Student: How does a small helical binder grip a surface where greasy side chains lie among charged ones and exposed backbone? The target is a cyclin-dependent kinase from a bilaterian animal.

Target sequence: MASPVPSQSSPERYVQAAEIGSGAYGIVYKARDTETGHFVALKSVRIPIGEEGMPVSTIREISLLRHLCQLDHPNIVKLLDVCDVMDVGRSEMMLTLVFELVDQDLAQYLERCPPPGLSSSTIKVLMQQLLSGVEYLHSHRVTHRDLKPQNILIACDKKLKLTDFGLSRVYSFQMALTPVVVTMWYRAPEVLLQASYATPVDMWSVGCIFAELHRRRPLFRGQSDKDQLHKIFEVIGLPPEDQWPDVALPWSSFRQTGQRSFLDLVQEICNHGLDLLERMLCFNPDHRITAEQSLSHSYFDDEQGDEEEEDDDDTEVEEEDDDEGVDVGQERSLSVASSRMSLSTDDSGSHSQFGVSDDSQSQEITPTNVR

Starting binder: SKLEKLYKELDKLLKQFYAEMLKIINEGDGPISEEQFKKLEKINKKIYKVRKKIKKEEKKEKKKK

Predicted structure:
């Protein structure tokens, strides 16, 4: 009992103020916590009550999520409370997860960033935070499985926080109830191939996001699982047949096409960043760089040595770091909105930002492949 | 009715389960312990039994139509 207040049965600790998001996993509401006066984010989740009874394994997932959030890692969203449990027709349990409120997600942040986009130093800071959060999850044997810009929150001080992890059983049920278009653009090849997978799938997603921070558009924009694989192989090449997993889709379904360089697609990335990106976007999950190894990569070293030969000016005139931030007024961080961040090229499915599903059947991959 | 009594018992057991679940989630310092798991499963087994009785009783009412 952490709350200092009160004993009386108040039926409504959290008073909803507004809907602030939606997606494959439901609607997120902004609410005021009447005990603290702070705003919070509410997420209601539905959990089936089957013939075998209550879903104790799903409760184990929620308990793990709460535990991970109690350790106060700076790059993990805080789960503040779990409350408001009710049954829905005695066939489903509904409960509310109460999270700290964070200003926006990374997709919004990129959309709102003005030209010319994110600076190299900003990208490096964001990547360090993203990898720190992923490393934390992986060190606790948690695979996120669905890393994408919409699941990465950006606070007003540019702190990055991961959300929507550790609830795979909950989200699998909700996806079955509410058919939604699930973006496959960040999925690792082993997931698309329906092979076994583990924490390396998140490092593939991190690589896609890394490229997107530079490009301001998704790196691989497939229309189906197979099309996604084609787009991946156009860039990294078709792997040797002996690296192909034992899956139904045969290696022979794919042809070796011309290979595009990552430099063609991510032109402003530095040499150390390019090396890191290539190590993240490795087909073989056993050879893919880990989050821990990535944090030790030379991309995150201070660029000094040889690069300092450019001559530090003795006439240091200004601290330039803050000029852009100040210029956007005192509330907003840099925004990529002016770039149209390419909401655009697949805008035919443009409801992705507002979360109404319509295509889940066509991509029929059962999420039960998760270990 | 007998069916009404069964549904009242089910509602009581569900409330008991929810209370214990929220206690475990909000007051626990780590992953759910084996002792905590056994507490939930004990209530869950009672819920299962009551649901089985409800299903049987609803089947009887259908036959009486």
């Amino acid at each position: 009992m952490a709350s200092p207040v009160p004993s009386q049965s108040s039926p409504e600790r959290y008073v909803q103020a507004a809907e602030i998001g939606s997606g494959a996993y439901g609607i997120v509401y902004k609410a005021r916590d009447t005990e603290t006066g702070h705003f919070v984010a509410l997420k209601s989740v539905r959990i089936p009550i089957g013939e075998e009874g209550m879903p104790v394994s799903t409760i184990r997932e929620i308990s793990l999520l709460r535990h991970l959030c109690q350790l106060d890692h700076p790059n993990i969203v805080k789960l503040l409370d779990v409350c408001d449990v009710m049954d829905v027709g005695r066939s489903e349990m509904m409960l509310t997860l109460v999270f700290e409120l964070v200003d926006q997600d990374l997709a919004q942040y990129l959309e709102r960033c003005p030209p010319p986009g994110l600076s190299s130093s900003t990208i490096k800071v964001l990547m360090q935070q993203l990898l720190s959060g992923v490393e934390y999850l992986h060190s606790h044997r948690v695979t996120h499985r669905d890393l994408k810009p919409q699941n990465i929150l950006i606070a007003c001080d540019k702190k990055l926080k991961l959300t929507d992890f550790g609830l795979s059983r909950v989200y699998s049920f909700q996806m079955a109830l509410t058919p939604v278009v699930v973006t496959m653009w960040y999925r690792a090849p082993e997931v698309l191939l329906q092979a076994s997978y583990a924490t390396p799938v998140d490092m593939w997603s991190v690589g896609c996001i890394f490229a997107e921070l530079h490009r301001r558009r998704p790196l691989f924009r497939g229309q189906s699982d197979k099309d996604q694989l084609h787009k991946i192989f156009e860039v990294i090449g078709l792997p040797p047949e002996d690296q192909w997993p034992d899956v139904a889709l045969p290696w022979s379904s794919f042809r070796q096409t011309g290979q595009r360089s990552f430099l063609d697609l991510v032109q402003e990335i530095c040499n150390h960043g390019l090396d890191l990106l290539e190590r993240m976007l490795c087909f073989n999950p056993d050879h893919r760089i880990t989050a821990e190894q990535s944090l030790s990569h030379s991309y995150f070293d201070d660029e000094q040595g040889d690069e300092e030969e450019e001559d530090d000016d003795d006439t240091e005139v200004e601290e330039e770091d803050d000029d852009e931030g100040v210029d956007v007024g005192q509330e907003r961080s840099l925004s990529v909105a002016s770039s149209r961040m390419s909401l655009s090229t697949d805008d035919s499915g443009s409801h992705s930002q507002f979360g109404v599903s319509d295509d889940s059947q066509s991509q029929e991959i059962t999420p039960t492949n998760v270990r | 009715s007998k069916l009404e009594k069964l549904y009242k018992e089910l509602d009581k057991l569900l409330k008991q389960f929810y209370a214990e679940m929220l206690k475990i989630i909000n007051e626990g310092d780590g992953p759910i312990s084996e002792e905590q798991f056994k507490k939930l499963e004990k209530i869950n087994k009672k819920i299962y039994k009551v649901r089985k009785k409800i299903k049987k009783e609803e089947k009887k009412e259908k036959k009486k139509k």

Tutor: It has to cover the hydrocarbon while giving the polar groups partners or leaving them in water. Here the target's Met54, Val56, Ile59, Val82 and Met93 offer nonpolar surface, with its Arg60, Arg66 and Arg90 nearby. The binder meets them with two helices and a connecting loop. All the structures and binding outcomes we discuss are computed, not measured.

Student: Each trial changes the binder and is compared with the parent, the best design so far. Does Met21→Gly favour or disfavour binding?

Tutor: It is predicted to favour binding, and the variant becomes the parent. In the first helix, Met21 lies against the target's Ile59, Val85 and Met93, whereas glycine only grazes Ile59. Meanwhile the binder's Tyr18 leaves the target's Val85, meets Asp84 and hydrogen-bonds to the Met94 backbone. Removing bulk may let the helix settle better against this strand.

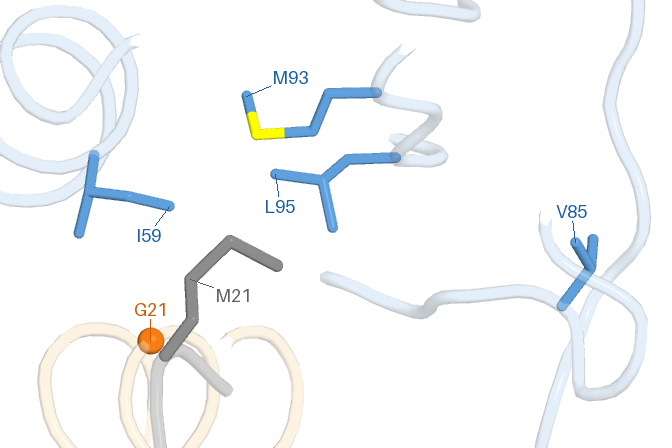
Met21→Gly beside the target's Ile59, Val85 and Met93, with the old side chain gray, the new one orange and target residues blue. In every panel, a dashed line is a polar contact in that particular model; a bond that most other predictions lack is treated as absent in the text.

Student: If we make Phe17→Leu, do we lose affinity?

Tutor: Yes, predicted affinity falls, so Phe17 stays. Its ring spans the target's Met54, Val56 and Ile59. Leucine keeps Met54 and finds Ile49 but loses the other two, and the binder's Tyr18 loses its Asp84 contact and Met94 backbone bond. This patch seems to suit a broad ring better than a smaller, branched side chain.

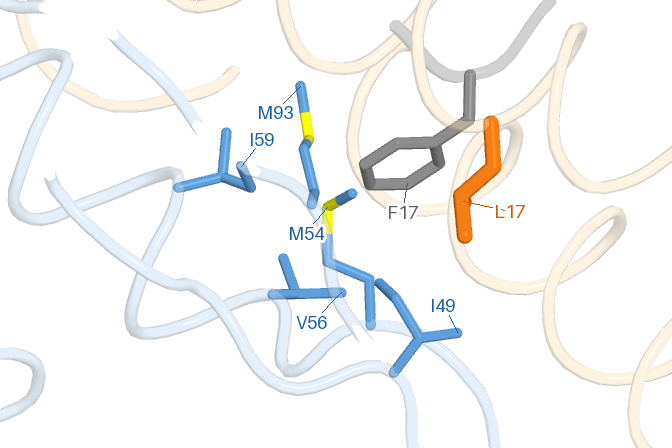
Phe17→Leu with the target's Ile49, Met54, Val56 and Ile59.

Student: Is the variant with Leu14→Asp and Phe37→Ile worth pursuing?

Tutor: Not for binding, which is predicted to be about the same, so the parent stands. Leu14 rests on the target's Met54 and Arg90, while aspartate only brushes Met54. In the second helix, Phe37 covers the target's Val56 and Arg60, which isoleucine scarcely reaches. The binder's Arg51 also switches backbone partners. These contacts don't explain why so much lost packing costs so little.

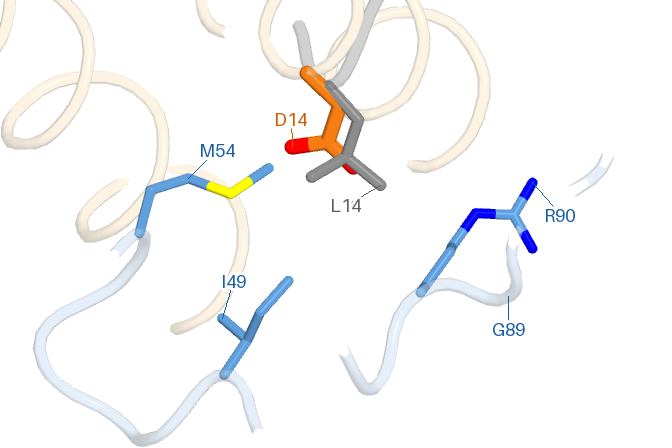
Leu14→Asp with the target's Met54 and Arg90.

Student: What do Leu14→Phe and Gly21→Leu together do to binding?

Tutor: They disfavour it in the prediction, and neither is kept. Phe14 adds the target's Ile49 and Asp87 to the existing contacts, and Leu21 presses on its Ile59 and Met93. Yet the binder's Tyr18 again loses Asp84 and the Met94 backbone. Refilling position 21 may undo what glycine allows, though the two substitutions can't be separated. More contact need not mean a better fit.

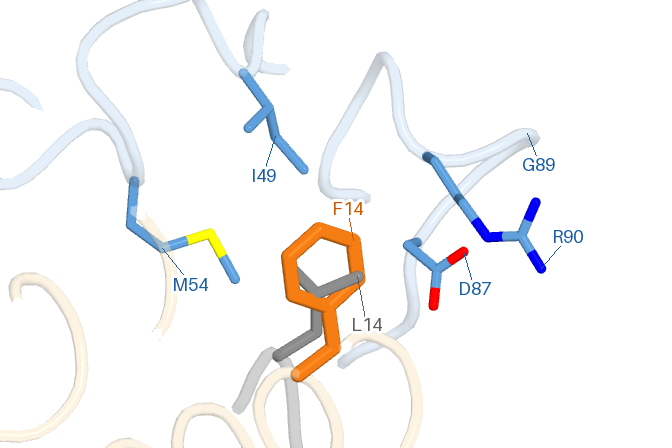
Leu14→Phe with the target's Ile49, Met54, Asp87 and Arg90.

Student: Do we lose affinity with Asp11→Leu and Ile25→Tyr?

Tutor: Yes, the predicted loss is large, and both are dropped. In the parent, Asp11 forms a salt bridge with the target's Arg90, and Ile25 nestles among its Ile59, Ile62, Ser63, Arg66 and Val82. The variant has no reliable placement, so its contacts are unknown. Leucine cannot form that bridge and tyrosine may crowd the hollow, so either could be responsible.

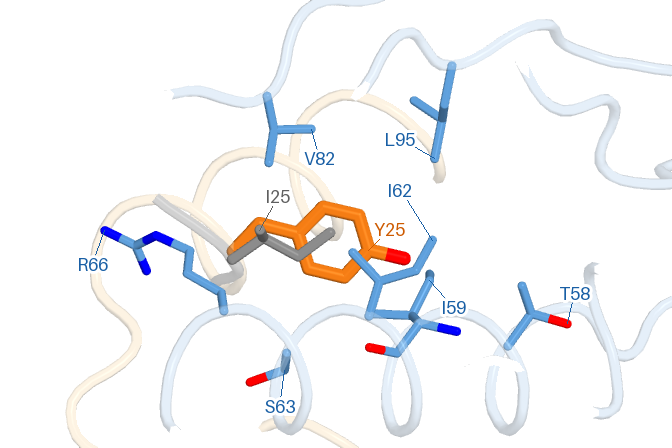
Ile25→Tyr with the target's Ile59, Ile62, Ser63, Arg66 and Val82.

Student: Is Tyr18→Phe worth pursuing for binding?

Tutor: No, it is predicted to bind worse, so the parent keeps tyrosine. Tyr18 touches the target's Asp84, Val88, Met93 and Leu95 and bonds to the Met94 backbone. Without the hydroxyl, the ring keeps Met93 but otherwise meets Ile49, Met54 and Val85. The whole binder shifts, and its Ile25 loses the target's Ser63 and Arg66. The hydroxyl probably helps hold this ring in place.

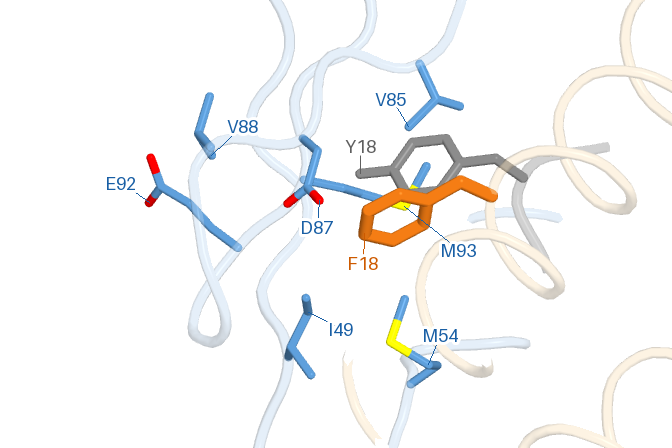
Tyr18→Phe with the target's Ile49, Met54, Val85 and Met93.

Student: Would Ile25→Phe with Gly30→Gln favour or disfavour binding?

Tutor: The pair is predicted to disfavour it strongly and is discarded. The parent has Ile25 in its hollow and the backbone of Gly30, in the loop, bonded to the target's Ser63. No trustworthy arrangement emerges for the variant. The ring may be too wide, or the loop may depend on glycine's flexibility.

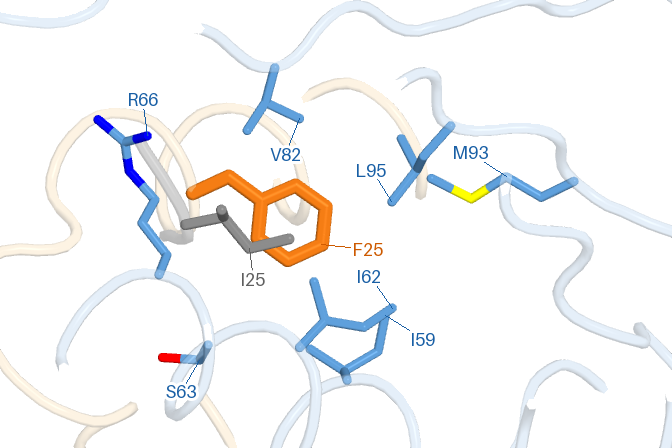
Ile25→Phe with the target's Ile59, Ile62, Ser63, Arg66 and Val82.

Student: If we make Tyr18→Arg and Arg51→Gln, does affinity drop?

Tutor: Yes, it is expected to drop, and the parent is unchanged. Of tyrosine's partners on the target, Arg18 retains only Met93. In the second helix, Arg51 touches the target's Ile49 and bonds to the backbone there and at Gly50, while glutamine bonds to the Gly50 and Gly53 backbone. Since position 51 still finds partners, I suspect the losses at 18, but this trial doesn't isolate them.

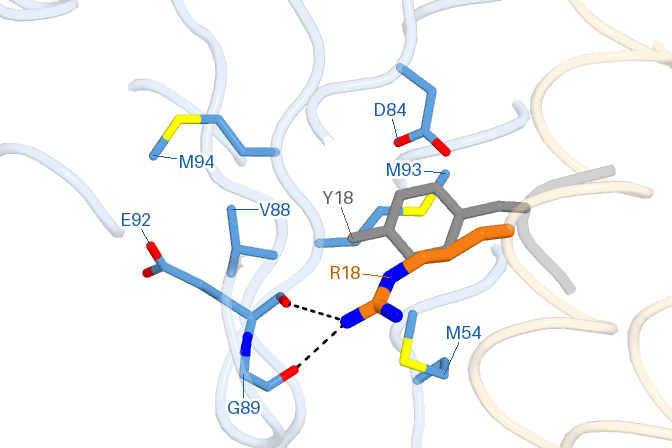
Tyr18→Arg with the target's Asp84, Val88, Met93 and Met94.

Student: Is the Ile25→Trp and Phe37→Gln variant worth pursuing?

Tutor: No, it is predicted to bind far worse, and we keep neither. It can't be placed with any certainty, so nothing is known to replace Ile25 in the hollow or Phe37 over the target's Val56 and Arg60. Every aromatic tried at 25 accompanies a large loss, which suggests limited room, although each comes with a second substitution.

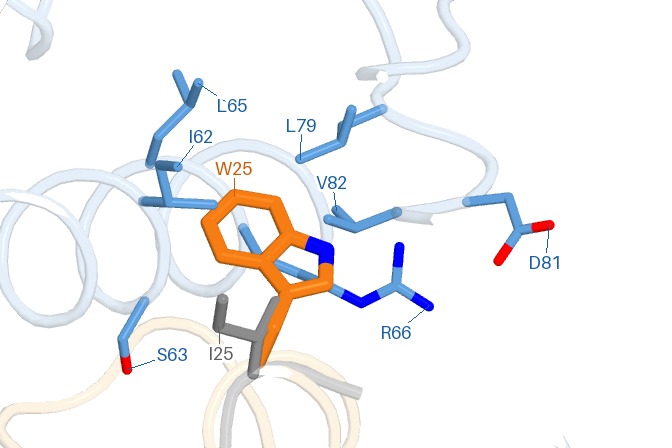
Ile25→Trp, with the variant laid onto the parent's pose, beside the target's Ile62, Ser63, Arg66 and Val82.

Student: How do Gly21→Ser, Ile25→Thr and Lys55→Ala affect binding?

Tutor: They disfavour it heavily in the model, so the parent stands. The binder adopts a different pose. Ser21 and Thr25 both hydrogen-bond to the target's Arg60, replacing a light touch on Ile59 and the filled hollow. Position 55 trades faint contact with the target's Glu51 for faint contact with Met86 and Val88. Threonine may be too small and polar to anchor the helix, though any of the three could contribute.

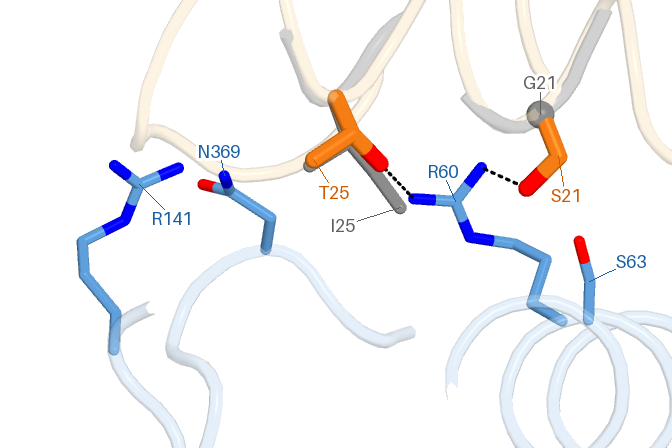
Ile25→Thr and Gly21→Ser, with the parent laid onto the variant's pose, near the target's Arg60 and Ser63.

Student: Do Tyr18→Thr, Ile32→Met and Tyr48→Arg cost us affinity?

Tutor: No, we gain predicted affinity, and all three enter the parent. Thr18 gives up the target's Val88, Leu95 and the Met94 backbone bond, but keeps Met93 and Asp84, the latter a contact that phenylalanine and arginine both lose. In the loop, Met32 retains isoleucine's contact with the target's Arg60, adds Ile59, and takes over from Gly30 in bonding through its backbone to Ser63. Where Tyr48 leans on the target's Glu51, Arg48 lies against Glu52 and bonds to its backbone, as the binder's Asn44 now does too. A flexible, positive side chain plausibly suits that acidic loop, but the credit belongs to the set.

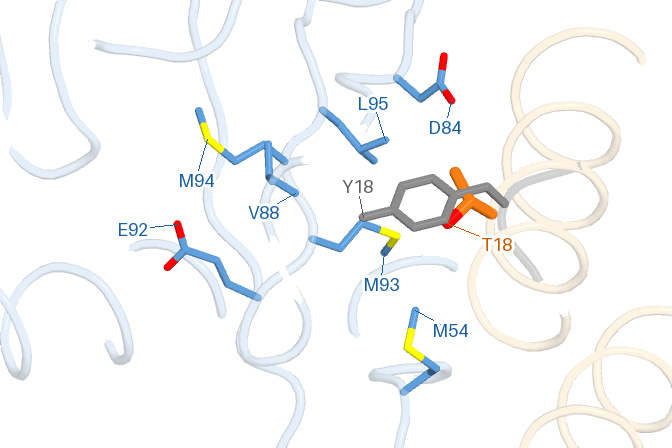
Tyr18→Thr with the target's Asp84, Val88, Met93, Met94 and Leu95.

Student: Is the variant with Leu14→Gln and Arg51→Met worth pursuing?

Tutor: Yes, it is predicted to bind better and becomes the parent. Like leucine, Gln14 touches the target's Met54, but it exchanges packing against Arg90 for a hydrogen bond to that residue's backbone. The binder's Arg51 holds such a bond in the previous parent, whereas Met51 only skims the target's Gly50, Glu51 and Gly53. The bond effectively passes between helices. Glutamine may suit this border by combining a short hydrocarbon stem with a polar tip, though neither substitution is tested alone.

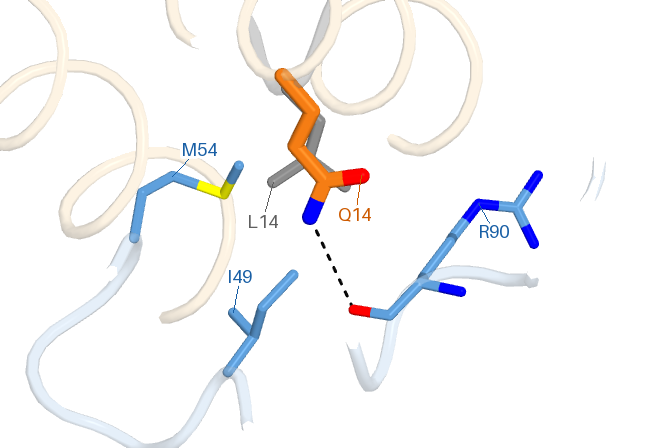
Leu14→Gln with the target's Ile49, Met54 and Arg90.

Student: Does Ala19→Gly favour or disfavour binding?

Tutor: Neither, by the prediction, so alanine stays. This first-helix position has no lasting contact with the target in either form. Unlike at 21, glycine here seems to have no crowding to relieve.

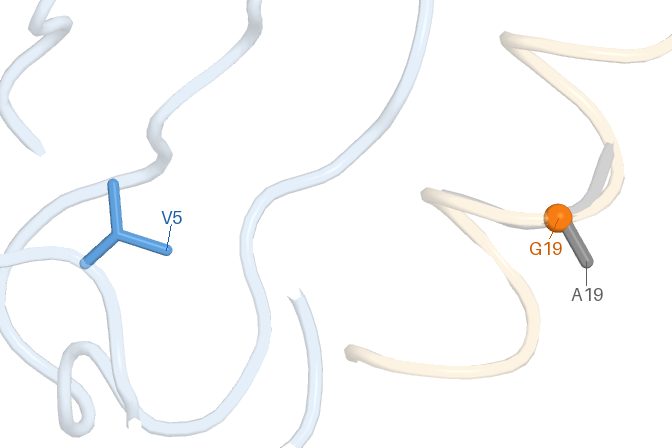
Ala19→Gly with the target's Val5.

Student: If we make Ile54→Val and Lys59→Ala in the binder, do we lose affinity?

Tutor: No, predicted affinity is about the same, and the parent is retained. Neither second-helix position engages the target consistently, before or after. The binder's Asn26 gains a hydrogen bond to the target's Asp81, with no evident benefit.

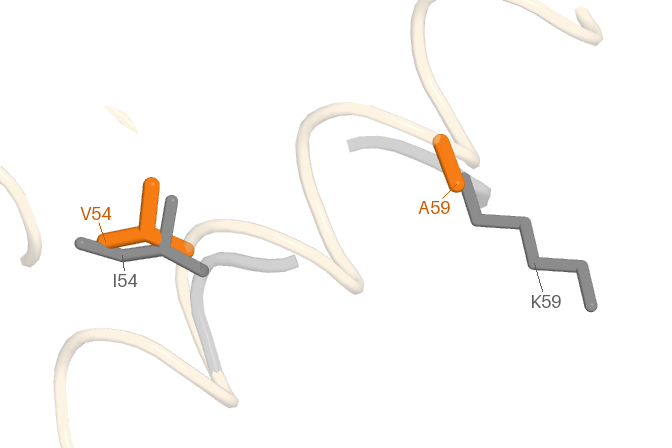
Ile54→Val and Lys59→Ala, with no target residue close enough to be drawn.

Student: Is Phe37→Gln with Lys59→Ala and Lys62→Ala worth pursuing?

Tutor: Not for binding, which is modelled as essentially unchanged, so none is adopted. Gln37 still touches the target's Val56 and hydrogen-bonds to Arg60 instead of lying against it. The binder's Met32 loses the target's Ile59, and its Glu34 loses a salt bridge to Arg60, perhaps offsetting that bond. Positions 59 and 62 make no steady contact either way. Tolerance of Gln37 here points to Trp25 as the likelier cause of the earlier loss, although the parents differ.

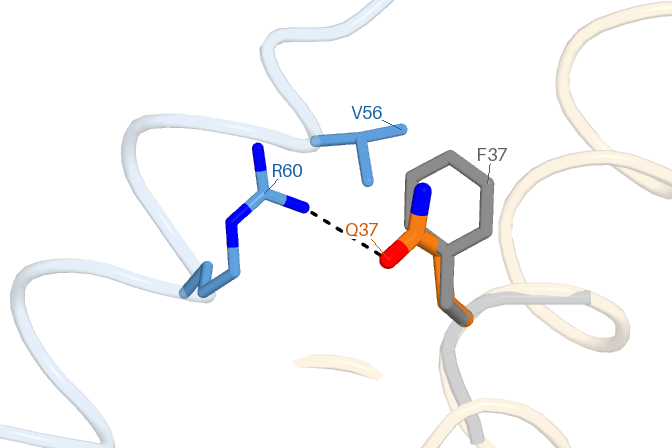
Phe37→Gln with the target's Val56 and Arg60.

Student: Which design comes out best overall?

Tutor: The one carrying Leu14→Gln, Tyr18→Thr, Met21→Gly, Ile32→Met, Tyr48→Arg and Arg51→Met. It is predicted to bind far better than the start, with a confidently modelled interface.

Final binder: SKLEKLYKELDKLQKQFTAEGLKIINEGDGPMSEEQFKKLEKINKKIRKVMKKIKKEEKKEKKKK

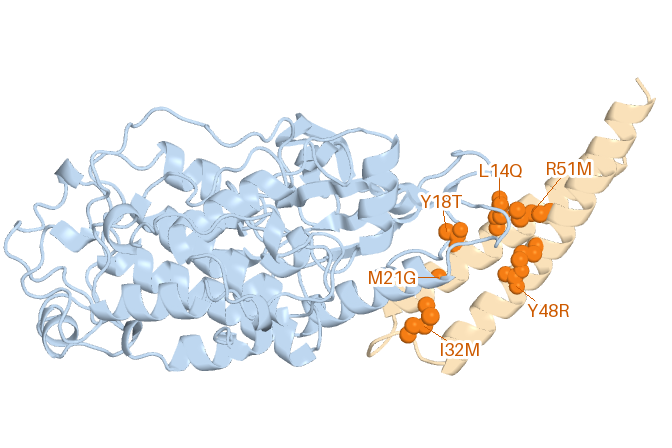
The whole final complex, with the target pale blue, the binder pale orange and side chains that differ from the start as orange spheres.

Student: What does this target want from a binder?

Tutor: The predictions favour a closely fitted nonpolar core. The binder's Phe17 spreads over the target's Met54, Val56 and Ile59, Ile25 fills the hollow by Ile62 and Val82, and glycine at 21 leaves room between them.

Around that core they favour polar partners. The binder's Asp11 and Gln14 meet the target's Arg90, while its Asn44 and Arg48 bond to the backbone of the loop around Glu52. Thr18 stays against the target's Asp84 and Met93, and Met32 reaches its Ile59 and Arg60. Support for these comes from contacts and combined substitutions. Position 37 appears tolerant, and trimming binder positions 19, 54, 59 and 62 brings no predicted gain.

The predictions argue against leucine at 17, bulk at 21, and phenylalanine or probably arginine at 18. Above all, they warn against replacing Ile25 with an aromatic or a small polar residue, since every variant that does so, always alongside other substitutions, is predicted to bind far worse.